# Minibinder interface with a tick salivary lipocalin

An isoleucine on a loop of the target, a putative group I salivary lipocalin from Rhipicephalus pulchellus, stood out at this site: side chains from two separate helices of the starting 70-residue minibinder met around it. All structures here were modeled, and every effect on binding is an estimate that has not been tested experimentally.

Target sequence: MFVEYKGMTGMLKITILALVLTATGKLRNAADAKAPPAPGCANETTAQNKFQLFWREHKKVWTVNSTVIFYNCEWEEANITESGLASITHFYTYNIETGRAAITHIDAYNMIKFNWTFHKSDMMLSKREDGVIKRRLVYQNKTCAVFWDEITRRDAKSKSKPFKKGRLYRLVVDDSSETEVSDECKKRYDKARGHLQSYMIYRQECKNNSTKSSQ

Starting binder sequence: MEEEVKKEIQKYLKENGDGLVMSVFEVFDELKEKAKKAGKKSKKAQKKAEKALKAIEKIKKKFEKENKDN

Structure prediction before any mutation:
Amino acid sequence: MFVEYKGMTGMLKITILALVLTATGKLRNAADAKAPPAPGCANETTAQNKFQLFWREHKKVWTVNSTVIFYNCEWEEANITESGLASITHFYTYNIETGRAAITHIDAYNMIKFNWTFHKSDMMLSKREDGVIKRRLVYQNKTCAVFWDEITRRDAKSKSKPFKKGRLYRLVVDDSSETEVSDECKKRYDKARGHLQSYMIYRQECKNNSTKSSQ
Amino acid sequence: MEEEVKKEIQKYLKENGDGLVMSVFEVFDELKEKAKKAGKKSKKAQKKAEKALKAIEKIKKKFEKENKDN
């Protein structure tokens, strides 16, 4: 009931995720361990993470296509922090009985806190009690981007069993773009996904336009 | 059977909000596993499970066709 989860329940999920991510923010790859730089350590070069640069330029992006379906009408914003960002995904659930159900004004959302990786400027990680989310920025331009996610799930009943890994690609477009994803972004998404099936996530009805009917 | 399966899928989508988010196809896979487990209890349960598995797959294929790009 993601539509019913607007407000309190959605915020509770976000709050729980934030608490877990804060606690697991100390769980880093051994290669990611960093000593605080001494004041005036001038010989250290800091490269900005590409997600930080991306989210400075993009306030709101829609998922146009994805190789895996989570939600209907998915759009994302992010709050940049010193060590990473908080990604906030807004959505509607699918209605299996009616198919592409009419768009509602009620937002449900999920928040995921990511930390940068210094050894890969195009990647960020979210370590959780129930799994790990790895995200990579595959391509970007002024209007759109291609994201890659790897989701590793931990079986709660057996910590010694292999994790389930799922991988997906998403084609996203800046909300300020009028109508269409650039050909370059489409080309890069198609190249990255290869033979993986692509699904449509965005529809014109997803924008909250009260004067438009479903067509 | 198909109508009962649709209601169960919708219920699972509504209730699956804690922890790591499941994709729609992961929900289908979870329900298939539940049906397989329920079908191990008896021959009558096995026949019901086989019907449920066929219904889940039919709904999944329709859902996938409706959402495929192109």

That isoleucine was Ile96. The binder also lay against target Ile69, Tyr94 and Tyr199, while the loop between its first two helices reached target Tyr71 and Arg153. Each round was built on and compared with the baseline, the best design up to that point.

## The target surface from Ile96 to Tyr199

Round 1 combined p.Lys7Leu, p.Glu15Asp and p.Phe63Met, and predicted binding was reduced. Binder positions 7 and 15, in the first helix, had little or no target contact before or after. Phe63, in the third helix, had rested against target Ile69, Tyr94 and Ile96, whereas methionine reached only Tyr94. The pose shifted, and binder Asn67 lost its hydrogen bond to Tyr94. Losing the broad ring was a plausible cause, although this round did not isolate it.

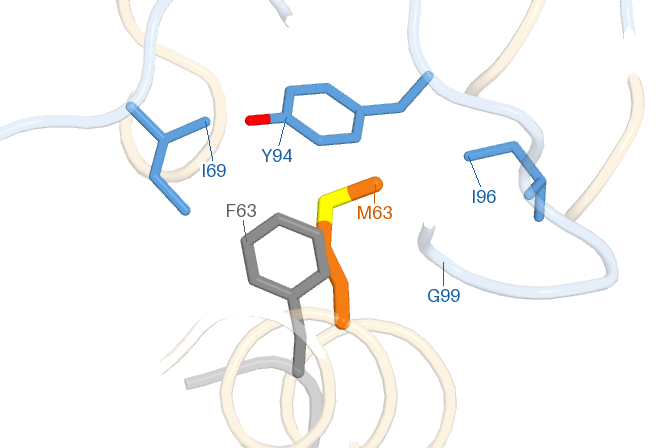
The p.Phe63Met edit near target Ile69, Tyr94 and Ile96, with the old side chain gray, the new one orange and target residues blue, as in all close-ups. Each close-up shows one of several predicted models, with close polar atoms joined by dashes; the text goes by what most predictions agree on, which may be fewer bonds.

In round 2, p.Ile9Asp was predicted to bind far more weakly. Ile9, in the binder's first helix, had made a hydrophobic contact with target Ile96, and the variant could not be placed reliably. A carboxylate is costly to strip of water beside a nonpolar side chain, which probably accounted for the drop.

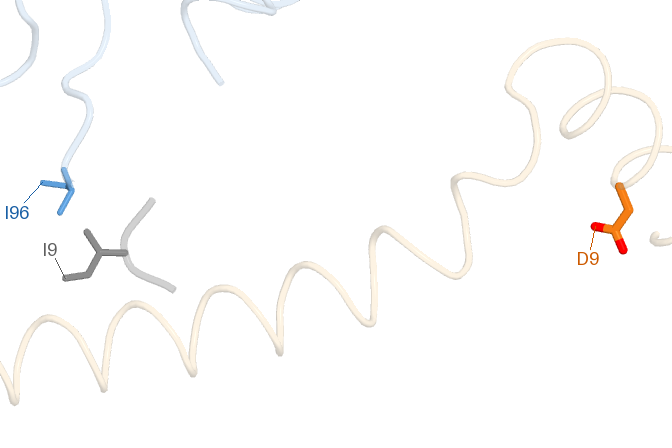
The p.Ile9Asp edit beside target Ile96, with the variant laid onto the earlier design's pose.

Round 3 introduced p.Phe28Tyr, which underperformed in silico. Phe28, in the binder's second helix, had only grazed target Ile96, and with tyrosine the binding mode became uncertain. So light a contact explained little, though the added hydroxyl may have been a poor fit for nonpolar surroundings.

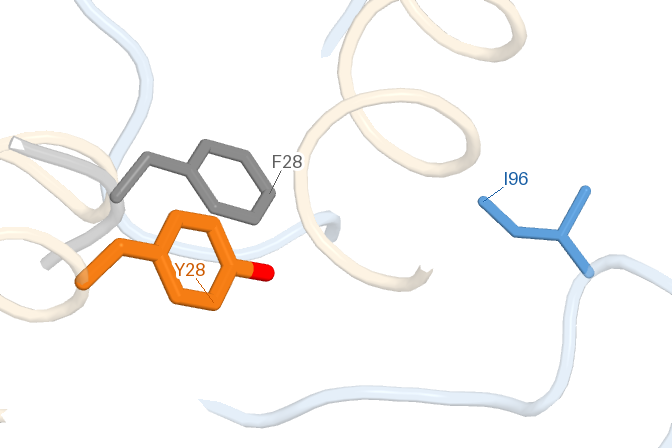
The p.Phe28Tyr edit and target Ile96.

With p.Phe25Tyr, p.Glu26Gln and p.Lys68Ala together, the round 4 design was expected to be a much weaker binder. In the second helix, binder Phe25 had leaned on target Tyr199, and Glu26 had formed a salt bridge with target Arg153. Binder Lys68, in the tail, had lain along target Gln197 and Tyr199. Glutamine removed the bridge's negative charge and alanine removed most of a long side chain, but no dependable pose emerged and the loss could not be assigned to one edit.

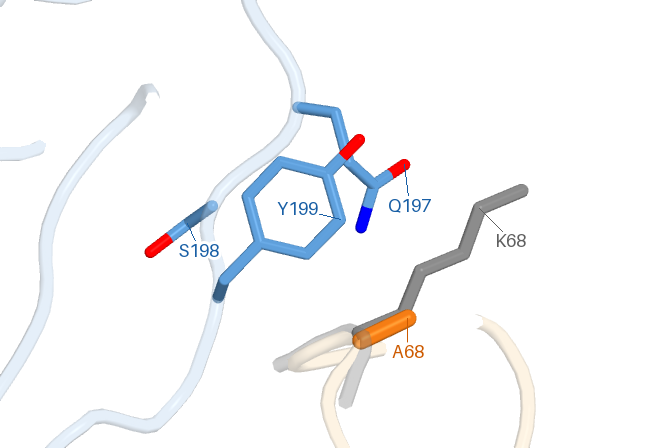
The p.Lys68Ala edit with target Gln197, Ser198 and Tyr199.

Round 5 tested p.Phe63Asn alone, and predicted binding was greatly reduced. The model no longer settled on a convincing complex. A small polar amide was presumably unable to replace the binder's ring across the largely hydrophobic patch of target Ile69, Tyr94 and Ile96.

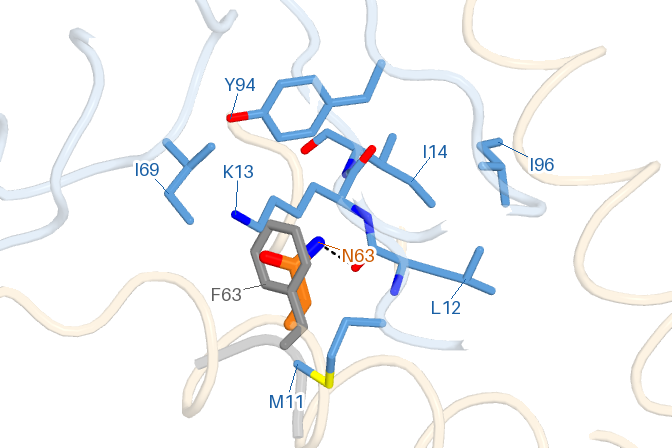
The p.Phe63Asn edit, with target residues including Ile69, Tyr94 and Ile96.

The round 6 edit, p.Phe63Lys, underperformed by a wide margin in silico, also without a trustworthy pose. Lysine has a long aliphatic stem, but it is flexible and ends in a charge. The result suggested that length could not substitute for a flat nonpolar face on this patch.

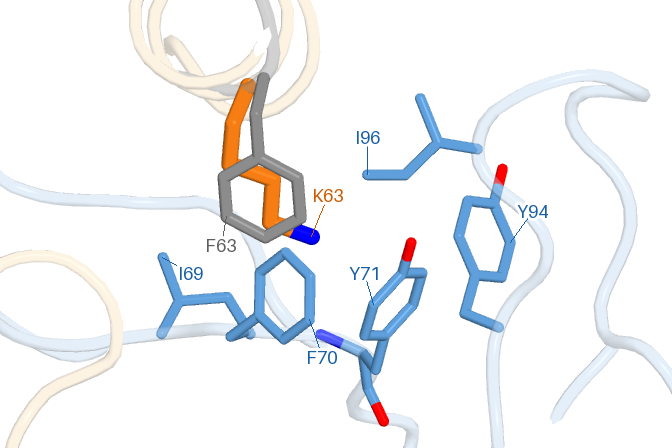
The p.Phe63Lys edit near target Ile69, Phe70, Tyr71, Tyr94 and Ile96.

## Target Phe70 and the margins of the site

In round 7, p.Ser23Lys was predicted to bind more weakly. Ser23, just before the binder's second helix, had touched target Phe70. Lysine kept that contact and added target Val68, but the pose moved. Although binder Lys6 gained a salt bridge with target Glu97, binder Glu26 lost its bridge to Arg153, Phe63 left Ile96, and Glu64 lost its hydrogen bond to Tyr199. The longer side chain appeared to gain local contact at the expense of the overall fit.

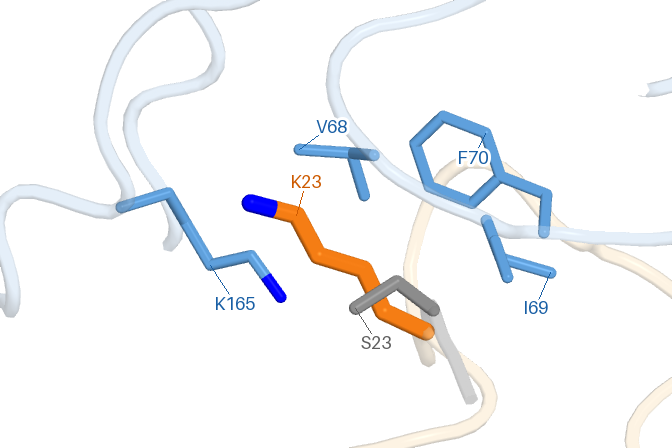
The p.Ser23Lys edit with target Val68, Ile69, Phe70 and Lys165.

Round 8 brought together p.Leu13Met, p.Phe28His and p.Glu66Trp, and predicted binding fell sharply. All had been marginal contacts: binder Leu13 with target Tyr94 and Ile96, Phe28 with Ile96, and Glu66 with Arg100 and Met200. The variant's placement was unreliable. A more polar ring at 28 would fit the round 3 result, but the bulky tryptophan or the methionine could also have contributed.

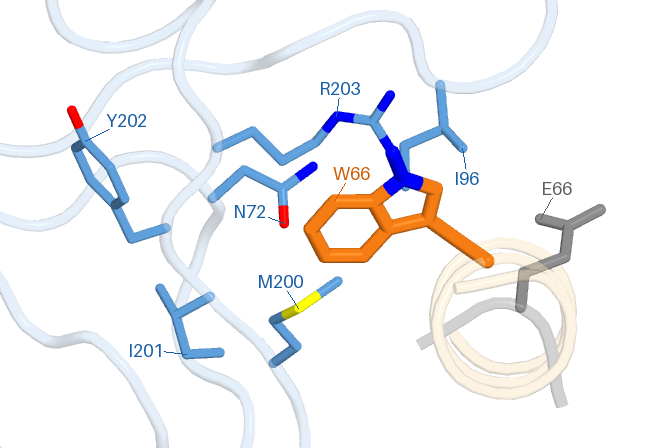
The p.Glu66Trp edit, with target residues including Met200, Ile201, Tyr202 and Arg203.

## The binder loop and the end of the first helix

Round 9 made the single edit p.Val21Gly, and the design was expected to be a much stronger binder. Val21, in the binder's loop, had pressed against target Tyr71 while its backbone hydrogen-bonded to Arg153. Glycine gave up the side-chain contact and kept the bond. Binder Gly19 gained a backbone hydrogen bond to Tyr71, Phe28 settled against Ile96, and binder Asp69 added a hydrogen bond to Ser198. Glycine allows backbone angles that branched valine resists, so it may have let the loop seat better. This design became the baseline.

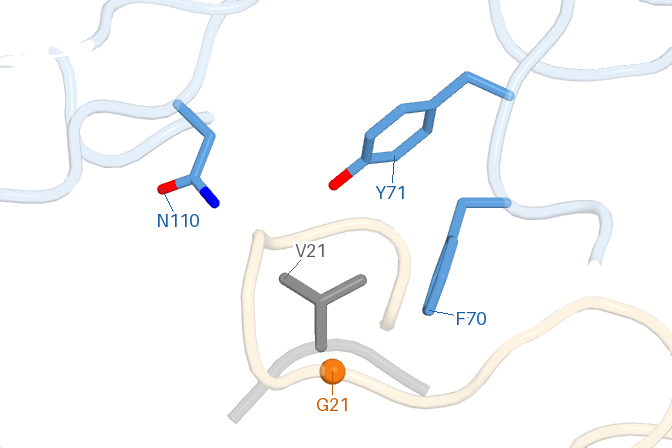
The p.Val21Gly edit near target Phe70, Tyr71 and Asn110.

The round 10 set of p.Gln10Asn, p.Gly17Lys and p.Glu30Tyr outperformed that baseline in silico. At binder position 10, the shorter amide kept a hydrogen bond to the target Ile96 backbone and traded one to the Tyr94 backbone for one to Asn95. In the loop, Lys17 retained glycine's backbone bond to target Tyr71, added one to Asn110, and lay against Phe91 and Ala108. Neighboring binder Asp18 gained a salt bridge with target Arg128, though it also approached the like-charged Asp130, and Gly19 lost its bond to Tyr71. Position 30 had no lasting target contact with either residue. No edit could be credited individually, and all three were carried into the new baseline.

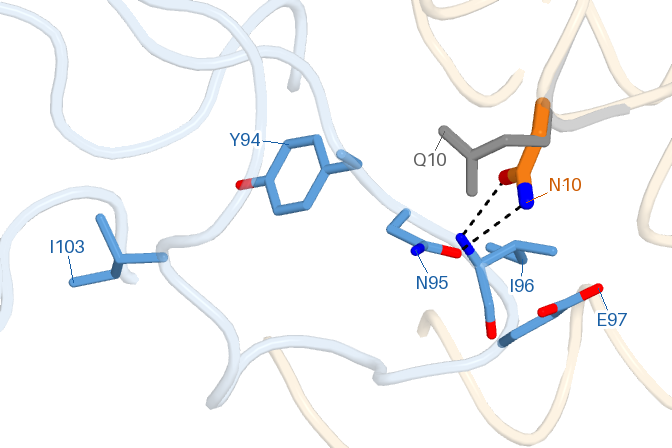
The p.Gln10Asn edit with target Tyr94, Asn95, Ile96, Glu97 and Ile103.

Round 11 tried p.Met22Leu, and predicted binding was essentially unchanged, so the baseline stayed. Both hydrophobic side chains merely brushed target Phe70 and Arg153. Binder Lys17 lost its backbone bonds to Tyr71 and Asn110 while Gly19 gained one to Asn110, suggesting that the loop could rearrange at little cost.

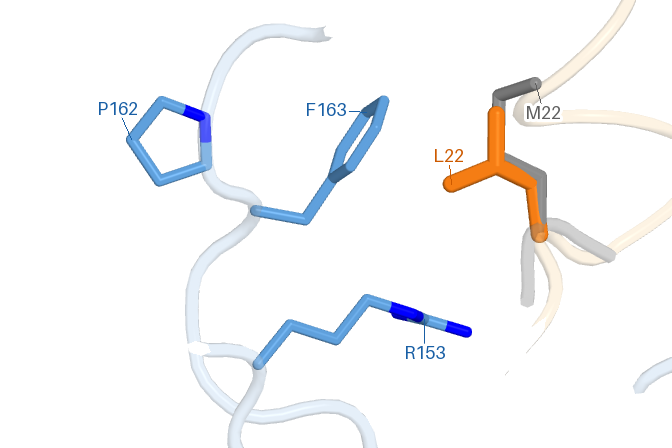
The p.Met22Leu edit near target Arg153, Pro162 and Phe163.

## The second and third helices near target Ile69 and Tyr199

In round 12, p.Asn67Phe underperformed in silico. Asn67, at the end of the binder's third helix, had contacted target Ile69 and Arg100 and shared a backbone hydrogen bond with Met200. Phenylalanine kept these and also reached Tyr94, Tyr199 and Ile201. Meanwhile, binder Lys17 and Asp18 lost their backbone bonds to target Tyr71, and Lys17 its bond to Asn110. The ring may have disturbed the wider fit, but similar Lys17 losses had been tolerated in round 11, so the contacts gave only a partial explanation.

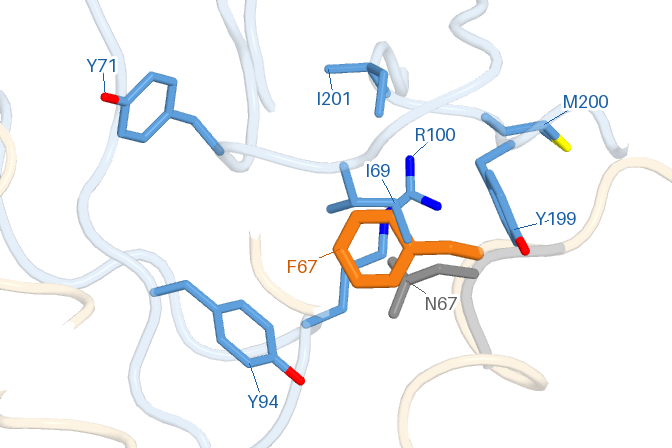
The p.Asn67Phe edit among target Ile69, Tyr94, Arg100, Tyr199, Met200 and Ile201.

Round 13 joined p.Asp18Gly and p.Phe25Asn to p.Asn67Phe, and the design was predicted to bind more weakly. Binder Gly18 lacked the aspartate's salt bridge with target Arg128 and its backbone bond to Tyr71. Asn25 replaced a ring contact on target Tyr199 with hydrogen bonds to that residue and the Ile69 backbone. Phe67 again made broad contact, while binder Lys17 came away from Phe91 and Ala108. Because p.Asn67Phe had already underperformed alone, the effects of the other edits remained unclear.

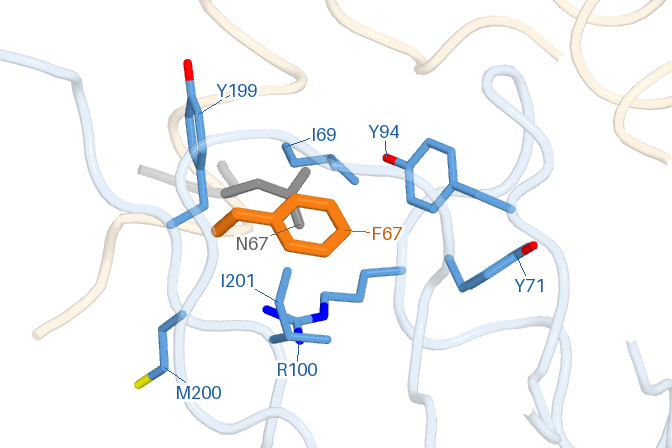
The p.Asn67Phe edit of round 13, with target residues including Ile69, Tyr94 and Tyr199.

With p.Phe63Tyr in round 14, predicted binding was reduced. Tyrosine preserved the contacts with target Ile69, Tyr94 and Ile96 and added a hydrogen bond to Asn72. However, the pose shifted, and binder Leu13 and Val24 lost touch with Tyr94. Accommodating the hydroxyl probably cost more in surrounding packing than the new bond returned.

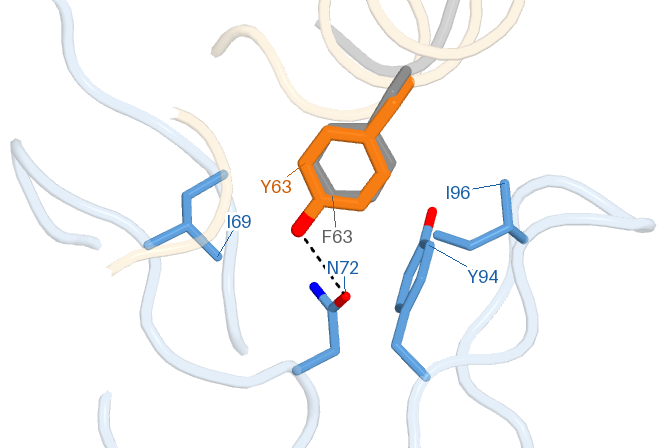
The p.Phe63Tyr edit with target Ile69, Asn72, Tyr94 and Ile96.

Round 15 introduced p.Phe25Gly, which performed about as well as the baseline in silico and was not kept. The binder's contact from this position to target Tyr199 disappeared. Binder Lys17 again lost its backbone bonds, while Leu20 gained one to target Asp130. The ring at 25 thus appeared dispensable in this baseline.

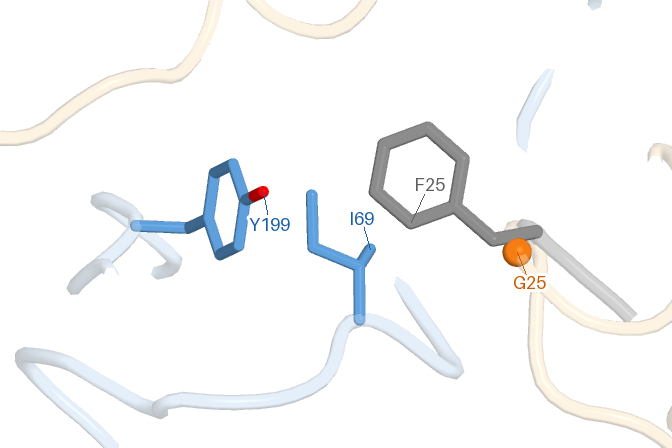
The p.Phe25Gly edit near target Ile69 and Tyr199.

In round 16, p.Glu66Leu left predicted binding about the same and was not adopted. Glu66, in the binder's third helix, had skimmed target Gly99 and Arg100. Leucine did likewise and also came lightly against Met200 and Arg203, consistent with a peripheral position that did not depend on its charge.

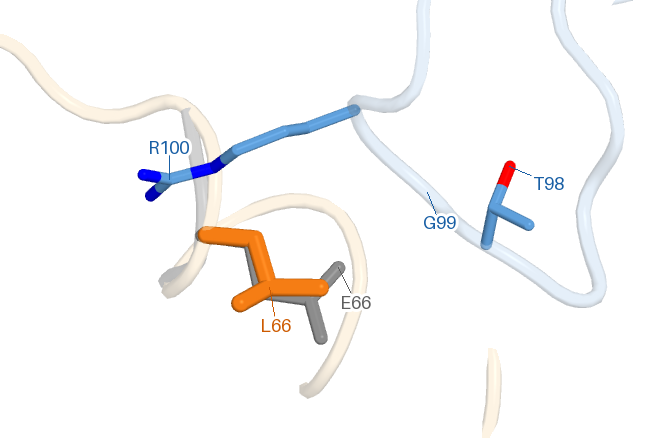
The p.Glu66Leu edit beside target Thr98, Gly99 and Arg100.

## The whole interface

The best design came from round 10 and carried p.Gln10Asn, p.Gly17Lys, p.Val21Gly and p.Glu30Tyr. It was predicted to bind far more tightly than the starting design, and its interface was modeled with confidence.

Final binder sequence: MEEEVKKEINKYLKENKDGLGMSVFEVFDYLKEKAKKAGKKSKKAQKKAEKALKAIEKIKKKFEKENKDN

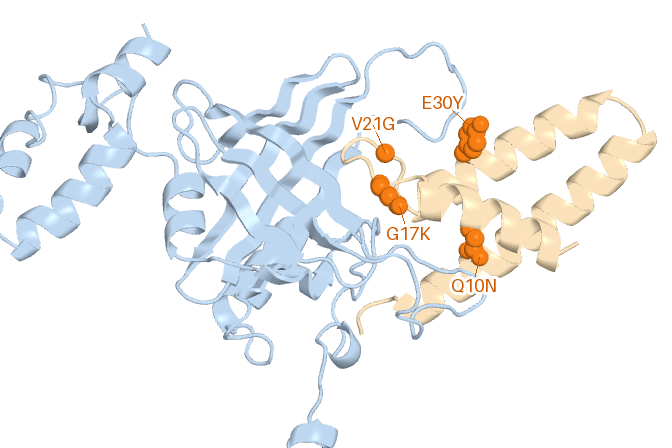
The final complex, with the target pale blue, the binder pale orange and the side chains that differ from the start shown as orange spheres.

The predictions favored a nonpolar cover over target Ile69, Tyr94 and Ile96, with isoleucine at binder position 9 and phenylalanine at 28 and 63. Charge at 9 or 63, asparagine at 63, and even an added hydroxyl on either ring were disfavored.

In the binder loop, they favored glycine at 21, the clearest single gain, with its backbone bonded to target Arg153. Lys17 beside target Phe91 and Ala108 and Asn10 beside Asn95 were supported only as a group with Tyr30. Binder Asp18 and Glu26 paired with target Arg128 and Arg153, but neither was tested alone, nor was the tail's hydrogen bond from binder Asp69 to target Ser198.

Binder positions 22, 25 and 66 each tolerated a substitution without predicted benefit. At 23 and 67, the models preferred compact serine and asparagine to lysine and phenylalanine, which touched more of the target but came with lost contacts elsewhere.